A minibinder against an RcnB family protein

A surface that mixes exposed hydrocarbon with charged groups and bare backbone poses an awkward chemical problem: a binder must cover the greasy parts without depriving the polar ones of partners. The site considered here, on an RcnB family protein from Ramlibacter algicola, is such a surface, assembled from loops, strands and helices.

The target sequence, possibly one domain of the full protein, is MHVPHGPEFRRGARLPHELRARPYVVGNWRAYHLAPPRRGYEWVQVGPDFVLTAIGSGVIATVVLR

The starting binder, a helical protein of 88 residues, is SPEEVAALIEAVTIRVLRMILPYFPEDKKAELRDEKKLEEQFPDLAADVRAYLEGEGVPEAQVEAHLRSLERLVRSGRLFRIVREALR

Here is the predicted structure of the unmutated complex.
Amino acid sequence: MHVPHGPEFRRGARLPHELRARPYVVGNWRAYHLAPPRRGYEWVQVGPDFVLTAIGSGVIATVVLR
Amino acid sequence: SPEEVAALIEAVTIRVLRMILPYFPEDKKAELRDEKKLEEQFPDLAADVRAYLEGEGVPEAQVEAHLRSLERLVRSGRLFRIVREALR
Repeated sequence: MHVPHGPEFRRGARLPHELRARPYVVGNWRAYHLAPPRRGYEWVQVGPDFVLTAIGSGVIATVVLR
Repeated sequence: SPEEVAALIEAVTIRVLRMILPYFPEDKKAELRDEKKLEEQFPDLAADVRAYLEGEGVPEAQVEAHLRSLERLVRSGRLFRIVREALR
């Protein structure tokens, strides 16, 4: 099936810096039943989806589609 | 960039449509396969998207961004094809 838009999030890609600030950065990850972020990483929420990203670089490590 | 962010928000909005539309009642799905009826029903569709996002705990500022993205899709004429593909 052809998808009109490319993949939303990819491991290894860089998340735009605008999404690495409020209201996208997730401090209360426990409330969303997410695993604790690894040292040097933070959770970012875009809609129902979550992306674990390296602080600073914004490189995506993990994608959780909800 | 603002353009990259808008594209990501739109992509997620489209994914939300793909997730919720198959669970609509069959008579509702039939209406959404007609472009004029889709446009007439847009406020109800937007309300369904909002309800889903709120139920998933999405912050209100993000919910509003997704609804603006959805409105751009209907105004640009792109929403109909997306809905048709989601209901295929």

Every structure and every verdict on binding below comes from computation, not experiment.

At the start, the binder's first helix runs past target Pro16, Leu19, Phe9 and Val46 toward Asp49 and Arg66. Its third and fourth helices, with the loop between them, surround target Gly47 and Pro48. Each design carries one or more swaps and is compared with the baseline, the best design up to that point.

Relative to the starting baseline, S1H with V16F seems to strongly disfavor complex formation. Binder Ser1 hydrogen-bonds through its backbone to target Glu18, and Val16 rests on target Pro48, but the variant has no reliable placement. A phenyl ring may be too large beside the proline, although the two swaps cannot be separated.

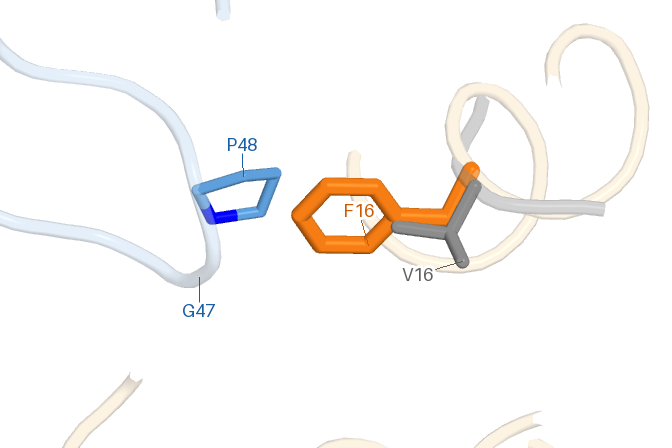
V16F, overlaid on the earlier pose, is shown near target Gly47 and Pro48, with the old side chain gray, the new one orange and target residues blue. The close-ups each come from a single predicted structure, whose polar contacts are dashed; some don't hold up in repeat predictions, and the text doesn't count them.

The prediction for L8I is enhanced binding. In the first helix, binder Leu8 packs against target Phe9, whereas isoleucine also reaches Pro16 and Leu19. Moving the branch closer to the backbone apparently fits this nonpolar patch better at the same volume. This design becomes the baseline.

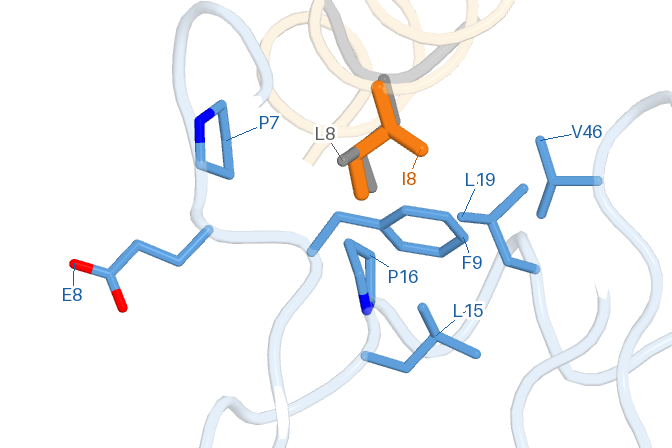
L8I is shown among target Phe9, Pro16, Leu19 and Val46.

With P2E, E4S and R15S, the binder is expected to grip the target far worse. No dependable pose emerges. Binder Pro2 only grazes target Glu18 and Glu4 lies on Pro16, while Arg15 forms a salt bridge with target Asp49 and packs against Leu65. Serine can neither span that distance nor supply the charge, making it a plausible, unisolated cause.

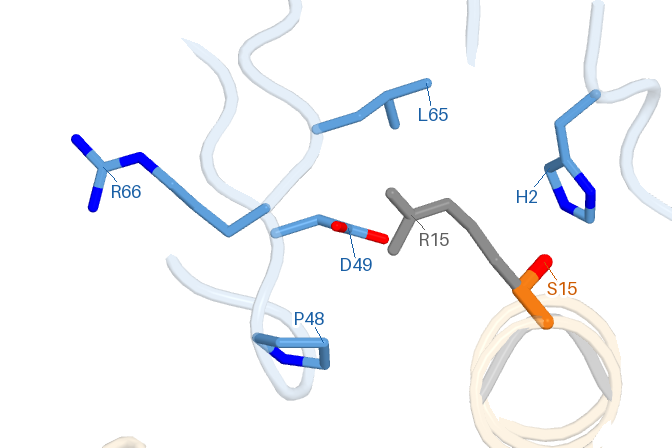
R15S is overlaid on the earlier pose near target Asp49, Leu65 and Arg66.

Together, P2L, Y52E and E56D appear to disfavor the complex strongly. Binder Tyr52 and Glu56, in the third helix, both cover target Pro48, and the variant cannot be placed with confidence. Trading an aromatic ring for a carboxylate and shortening its neighbor probably removes nonpolar cover from the proline.

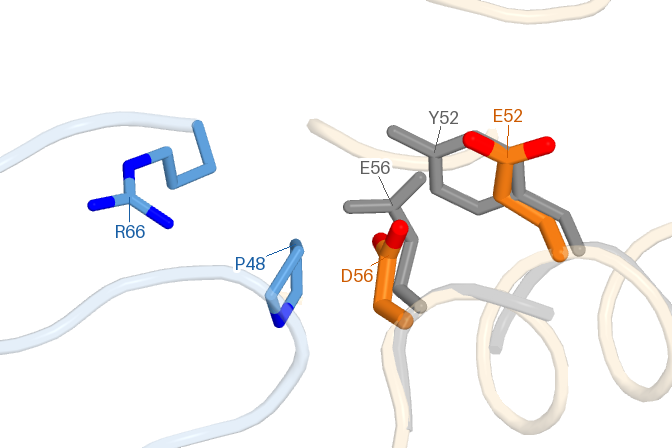
E56D and Y52E are overlaid on the earlier pose beside target Pro48 and Arg66.

For I8L with M19E, the forecast is sharply reduced binding. The first swap undoes the broader packing of binder Ile8, and the second replaces a methionine lying against target Arg66. The pose becomes uncertain. Because the starting design accommodates Leu8, suspicion falls on Glu19, despite the apparent appeal of an acid near an arginine.

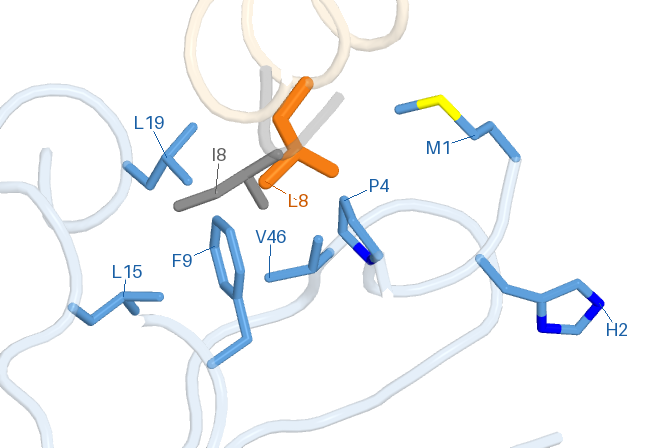
I8L is shown with target Phe9, Leu15, Leu19 and Val46.

With Q62W alone, the modelled grip is far weaker. Binder Gln62, in the fourth helix, packs on target Tyr24 and hydrogen-bonds to the backbone of Gln45 and Gly47. Tryptophan yields no credible pose, presumably because its bulky ring cannot reproduce the bonding of a slim amide.

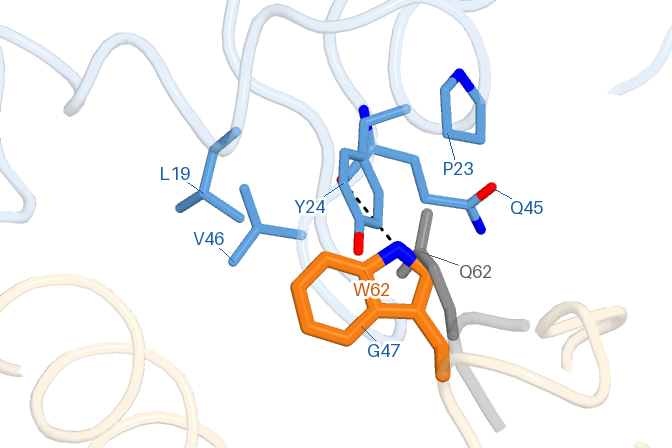
Q62W is shown near target Tyr24, Gln45 and Gly47.

The combination of I8A, R15S and M19E seems to work heavily against complex formation. Again the binder finds no settled position. Alanine offers little to the patch around target Phe9, serine cannot pair with Asp49, and glutamate returns beside Arg66. Any of these could contribute.

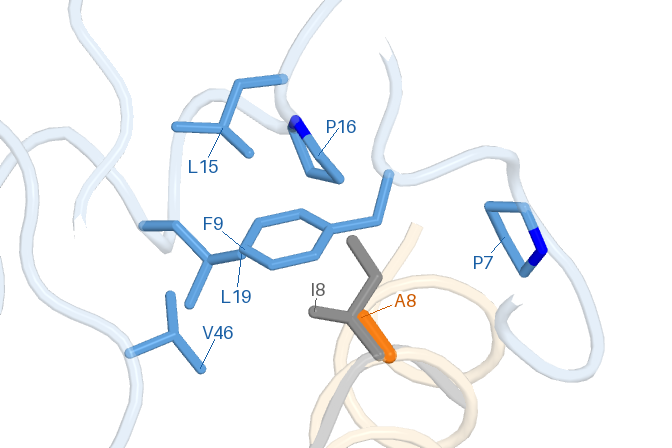
I8A is overlaid on the earlier pose near target Phe9, Pro16 and Leu19.

The predicted effect of M19R, G57H and S69A is greatly enhanced binding. Binder Arg19 keeps methionine's packing on target Arg66 and adds a hydrogen bond to its backbone. Arg66 ends the modelled chain, so its terminal carboxylate may explain why a positive neighbor suits it better than an acid. In the binder's loop, His57 retains glycine's backbone bond to target Tyr32 and now packs against that residue too. Position 69 has no lasting target contact before or after.

Elsewhere, binder Tyr52 gains a bond to the backbone of target Arg66, and Leu53 and Val58 settle onto Pro48. No single swap can claim the credit, and all three enter the baseline.

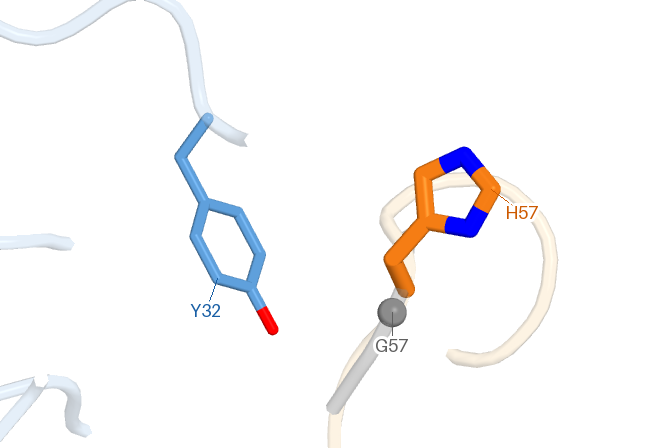
G57H is shown beside target Tyr32.

With H57V, V58G and H66Y, the computed grip is far worse. The pose shifts, and binder position 57 leaves target Tyr32 for Gln45. Gly58 gives up valine's packing on target Gly47 and Pro48, while Tyr66 still touches Gly47 but lacks histidine's bond to its backbone. Binder Tyr52 also loses its bond to target Arg66, suggesting that the disturbance spreads beyond the swapped positions.

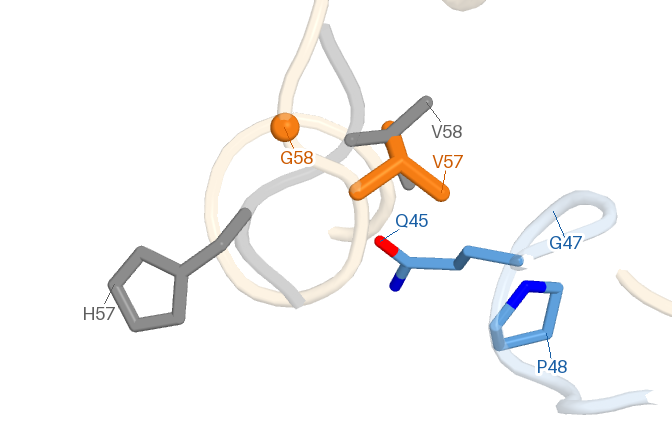
H57V and V58G are shown near target Gln45, Gly47 and Pro48, with the old binder overlaid on the new pose.

Relative to the baseline, Y23G with V74I seems to favor complex formation. These binder positions, in the first and fourth helices, make no persistent contact with the target in either form, so the contacts do not explain the gain. Both swaps are carried forward.

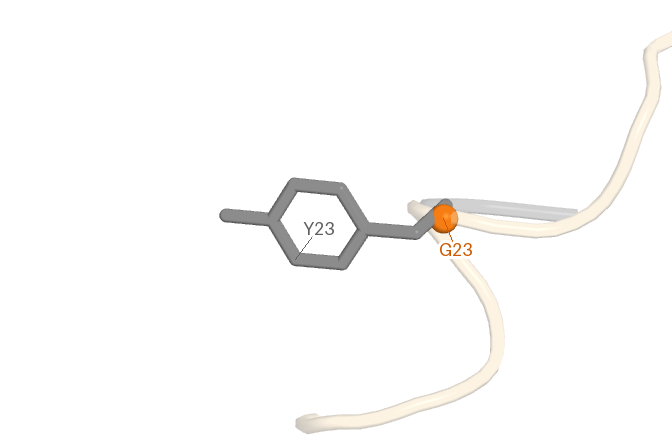
Y23G is shown with no target residue close enough to draw.

For P2E, R15Y and P59S, the prediction is a large loss of binding. The placement is unreliable. Binder Pro2 and Pro59 only skim the target, but Arg15 by now bonds to the backbone of target Arg66 as well as pairing with Asp49. Tyrosine offers bulk without positive charge, which makes it the likeliest culprit.

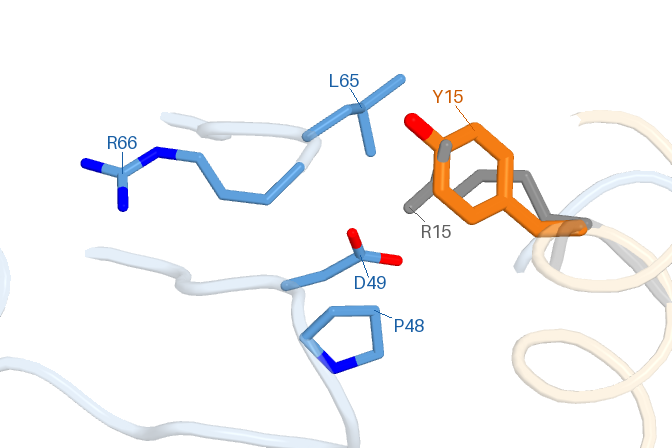
R15Y is overlaid on the earlier pose near target Asp49, Leu65 and Arg66.

With V12I, the binder is predicted to hold the target less well. Binder Val12 packs on target Phe9 and Val46, and isoleucine additionally reaches Pro48. However, binder His66 loses its bond to target Gly47, and binder Glu4 approaches the like charge of target Glu8. The extra carbon may nudge the binder out of register, so more contact need not mean a better fit.

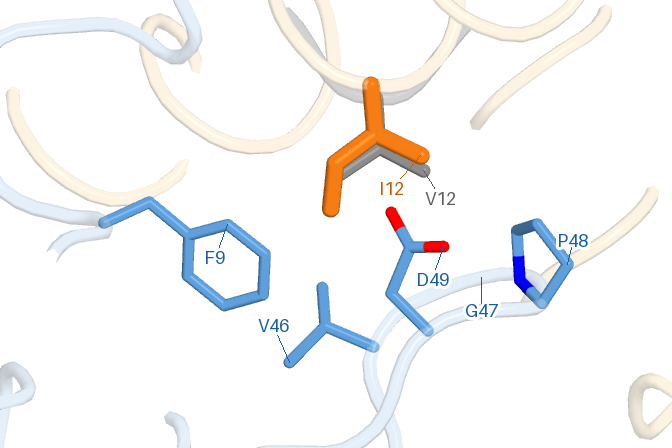
V12I is shown among target Phe9, Val46 and Pro48.

R19E with Q62F appears to disfavor the complex markedly. No trustworthy pose is found. Binder Arg19 and Gln62 both hydrogen-bond to target backbone, the former at Arg66 and the latter at Gln45 and Gly47. Neither a carboxylate nor a phenyl ring can donate such bonds, consistent with the earlier results at both positions.

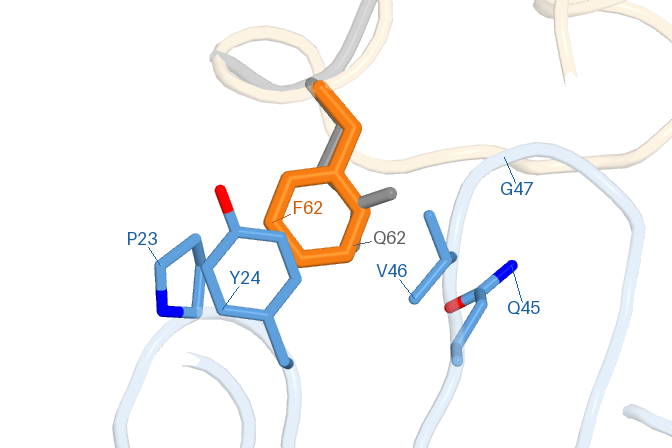
Q62F is overlaid on the earlier pose near target Tyr24, Gln45 and Gly47.

The forecast for E4Y, A11P and V16T is much weaker binding. Binder position 4 moves from target Pro16 to Glu18, and Thr16 only brushes the Pro48 that valine covers. Pro11 remains peripheral but may distort the first helix. New contacts form at target Gln45 and Tyr24, yet binder Val5, Tyr52 and Leu53 lose contacts with target Leu19, Arg66 and Pro48, respectively.

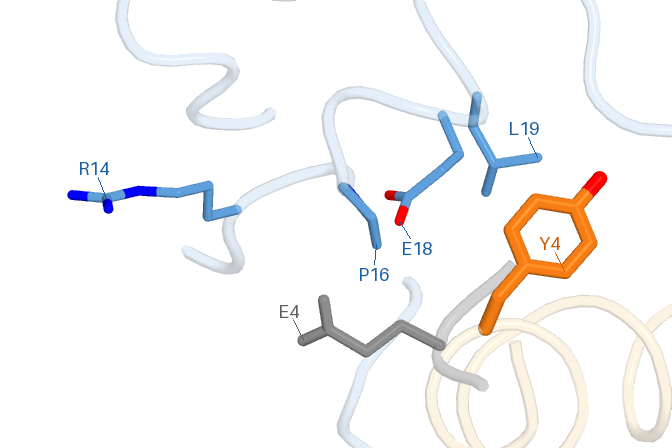
E4Y is shown near target Pro16, Glu18 and Leu19.

With V58T alone, the expected grip is far poorer. Binder Val58 lies on target Gly47 and Pro48, and threonine leaves the pose unresolved. The two side chains have nearly the same shape, so the likely cost is burying a hydroxyl where a methyl group sat.

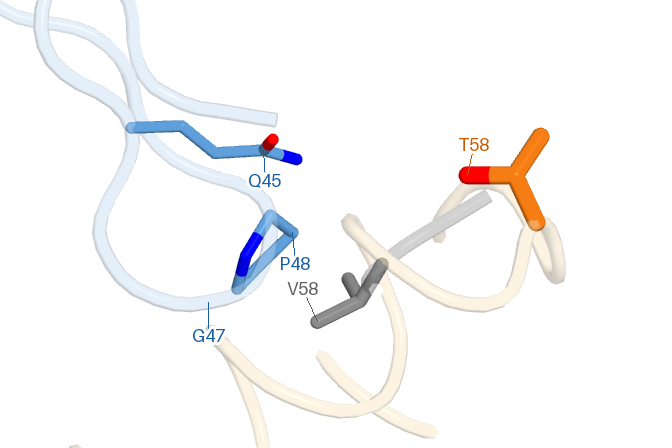
V58T is overlaid on the earlier pose near target Gly47 and Pro48.

V12T with R19Y seems to disfavor complex formation severely. The variant has no convincing placement. Threonine would bring polarity against target Phe9 and Val46, while tyrosine removes the charged group that bonds to the backbone of target Arg66. Their separate effects are unknown.

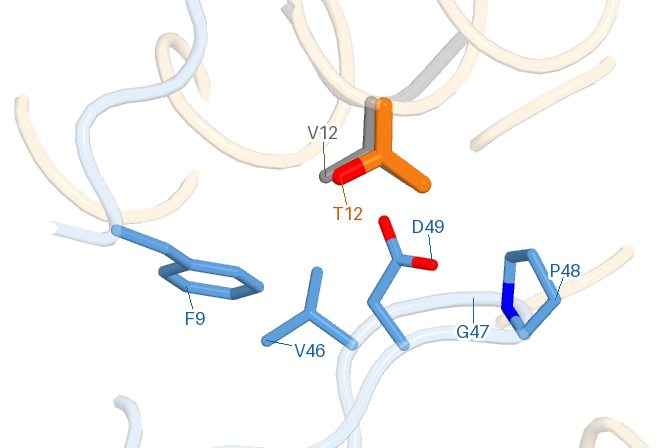
V12T is overlaid on the earlier pose near target Phe9 and Val46.

The predicted result of P2V, E56I and H66R is greatly reduced binding. Binder position 2 remains marginal and Ile56 still touches target Pro48, but Arg66 of the binder bonds to target Tyr24, abandoning histidine's hold on Gly47. Binder Tyr52 loses target Pro48 and Arg66, and Val5 loses Leu19. Added packing on target Pro23 evidently does not compensate.

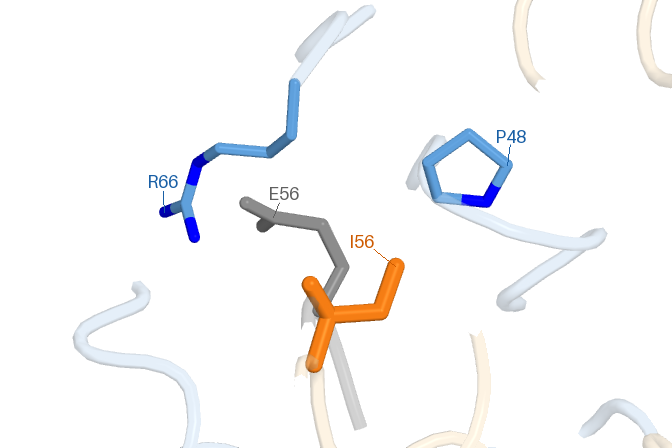
E56I is shown beside target Pro48 and Arg66.

The best design overall therefore carries L8I, M19R, Y23G, G57H, S69A and V74I. It is predicted to bind far better than the start, with a confidently modelled interface.

Its sequence is SPEEVAAIIEAVTIRVLRRILPGFPEDKKAELRDEKKLEEQFPDLAADVRAYLEGEHVPEAQVEAHLRALERLIRSGRLFRIVREALR

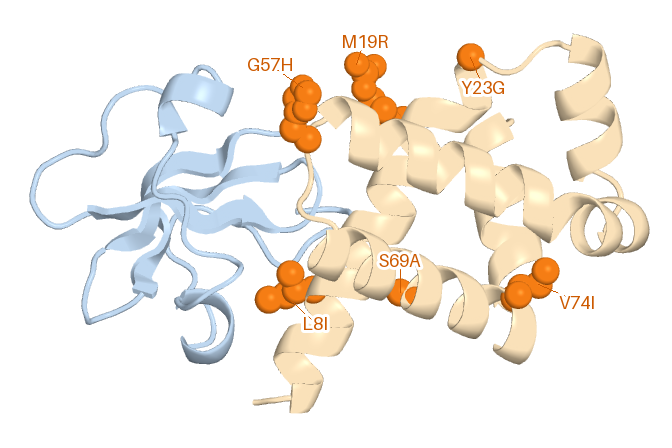
The final complex is shown with the target pale blue, the binder pale orange and the side chains that differ from the start as orange spheres.

The predictions favor a binder with closely fitted nonpolar side chains: isoleucine at position 8 against target Phe9, Pro16 and Leu19, valine at 12 against Phe9 and Val46, and valine at 58 against Gly47 and Pro48. Binder Val16, Tyr52, Leu53 and Glu56 complete the cover over Pro48. Around these, the models favor hydrogen-bond donors, notably Gln62 for the backbone of target Gln45 and Gly47. Swaps made in groups also support, less directly, His66 at target Gly47, His57 against target Tyr32, and arginines at 15 and 19 toward target Asp49 and Arg66. On the same computed evidence, the changes to avoid are extra bulk at binder position 12, an aromatic ring at 62, a hydroxyl at 58 and, probably, an acid at 19 or the loss of charge at 15.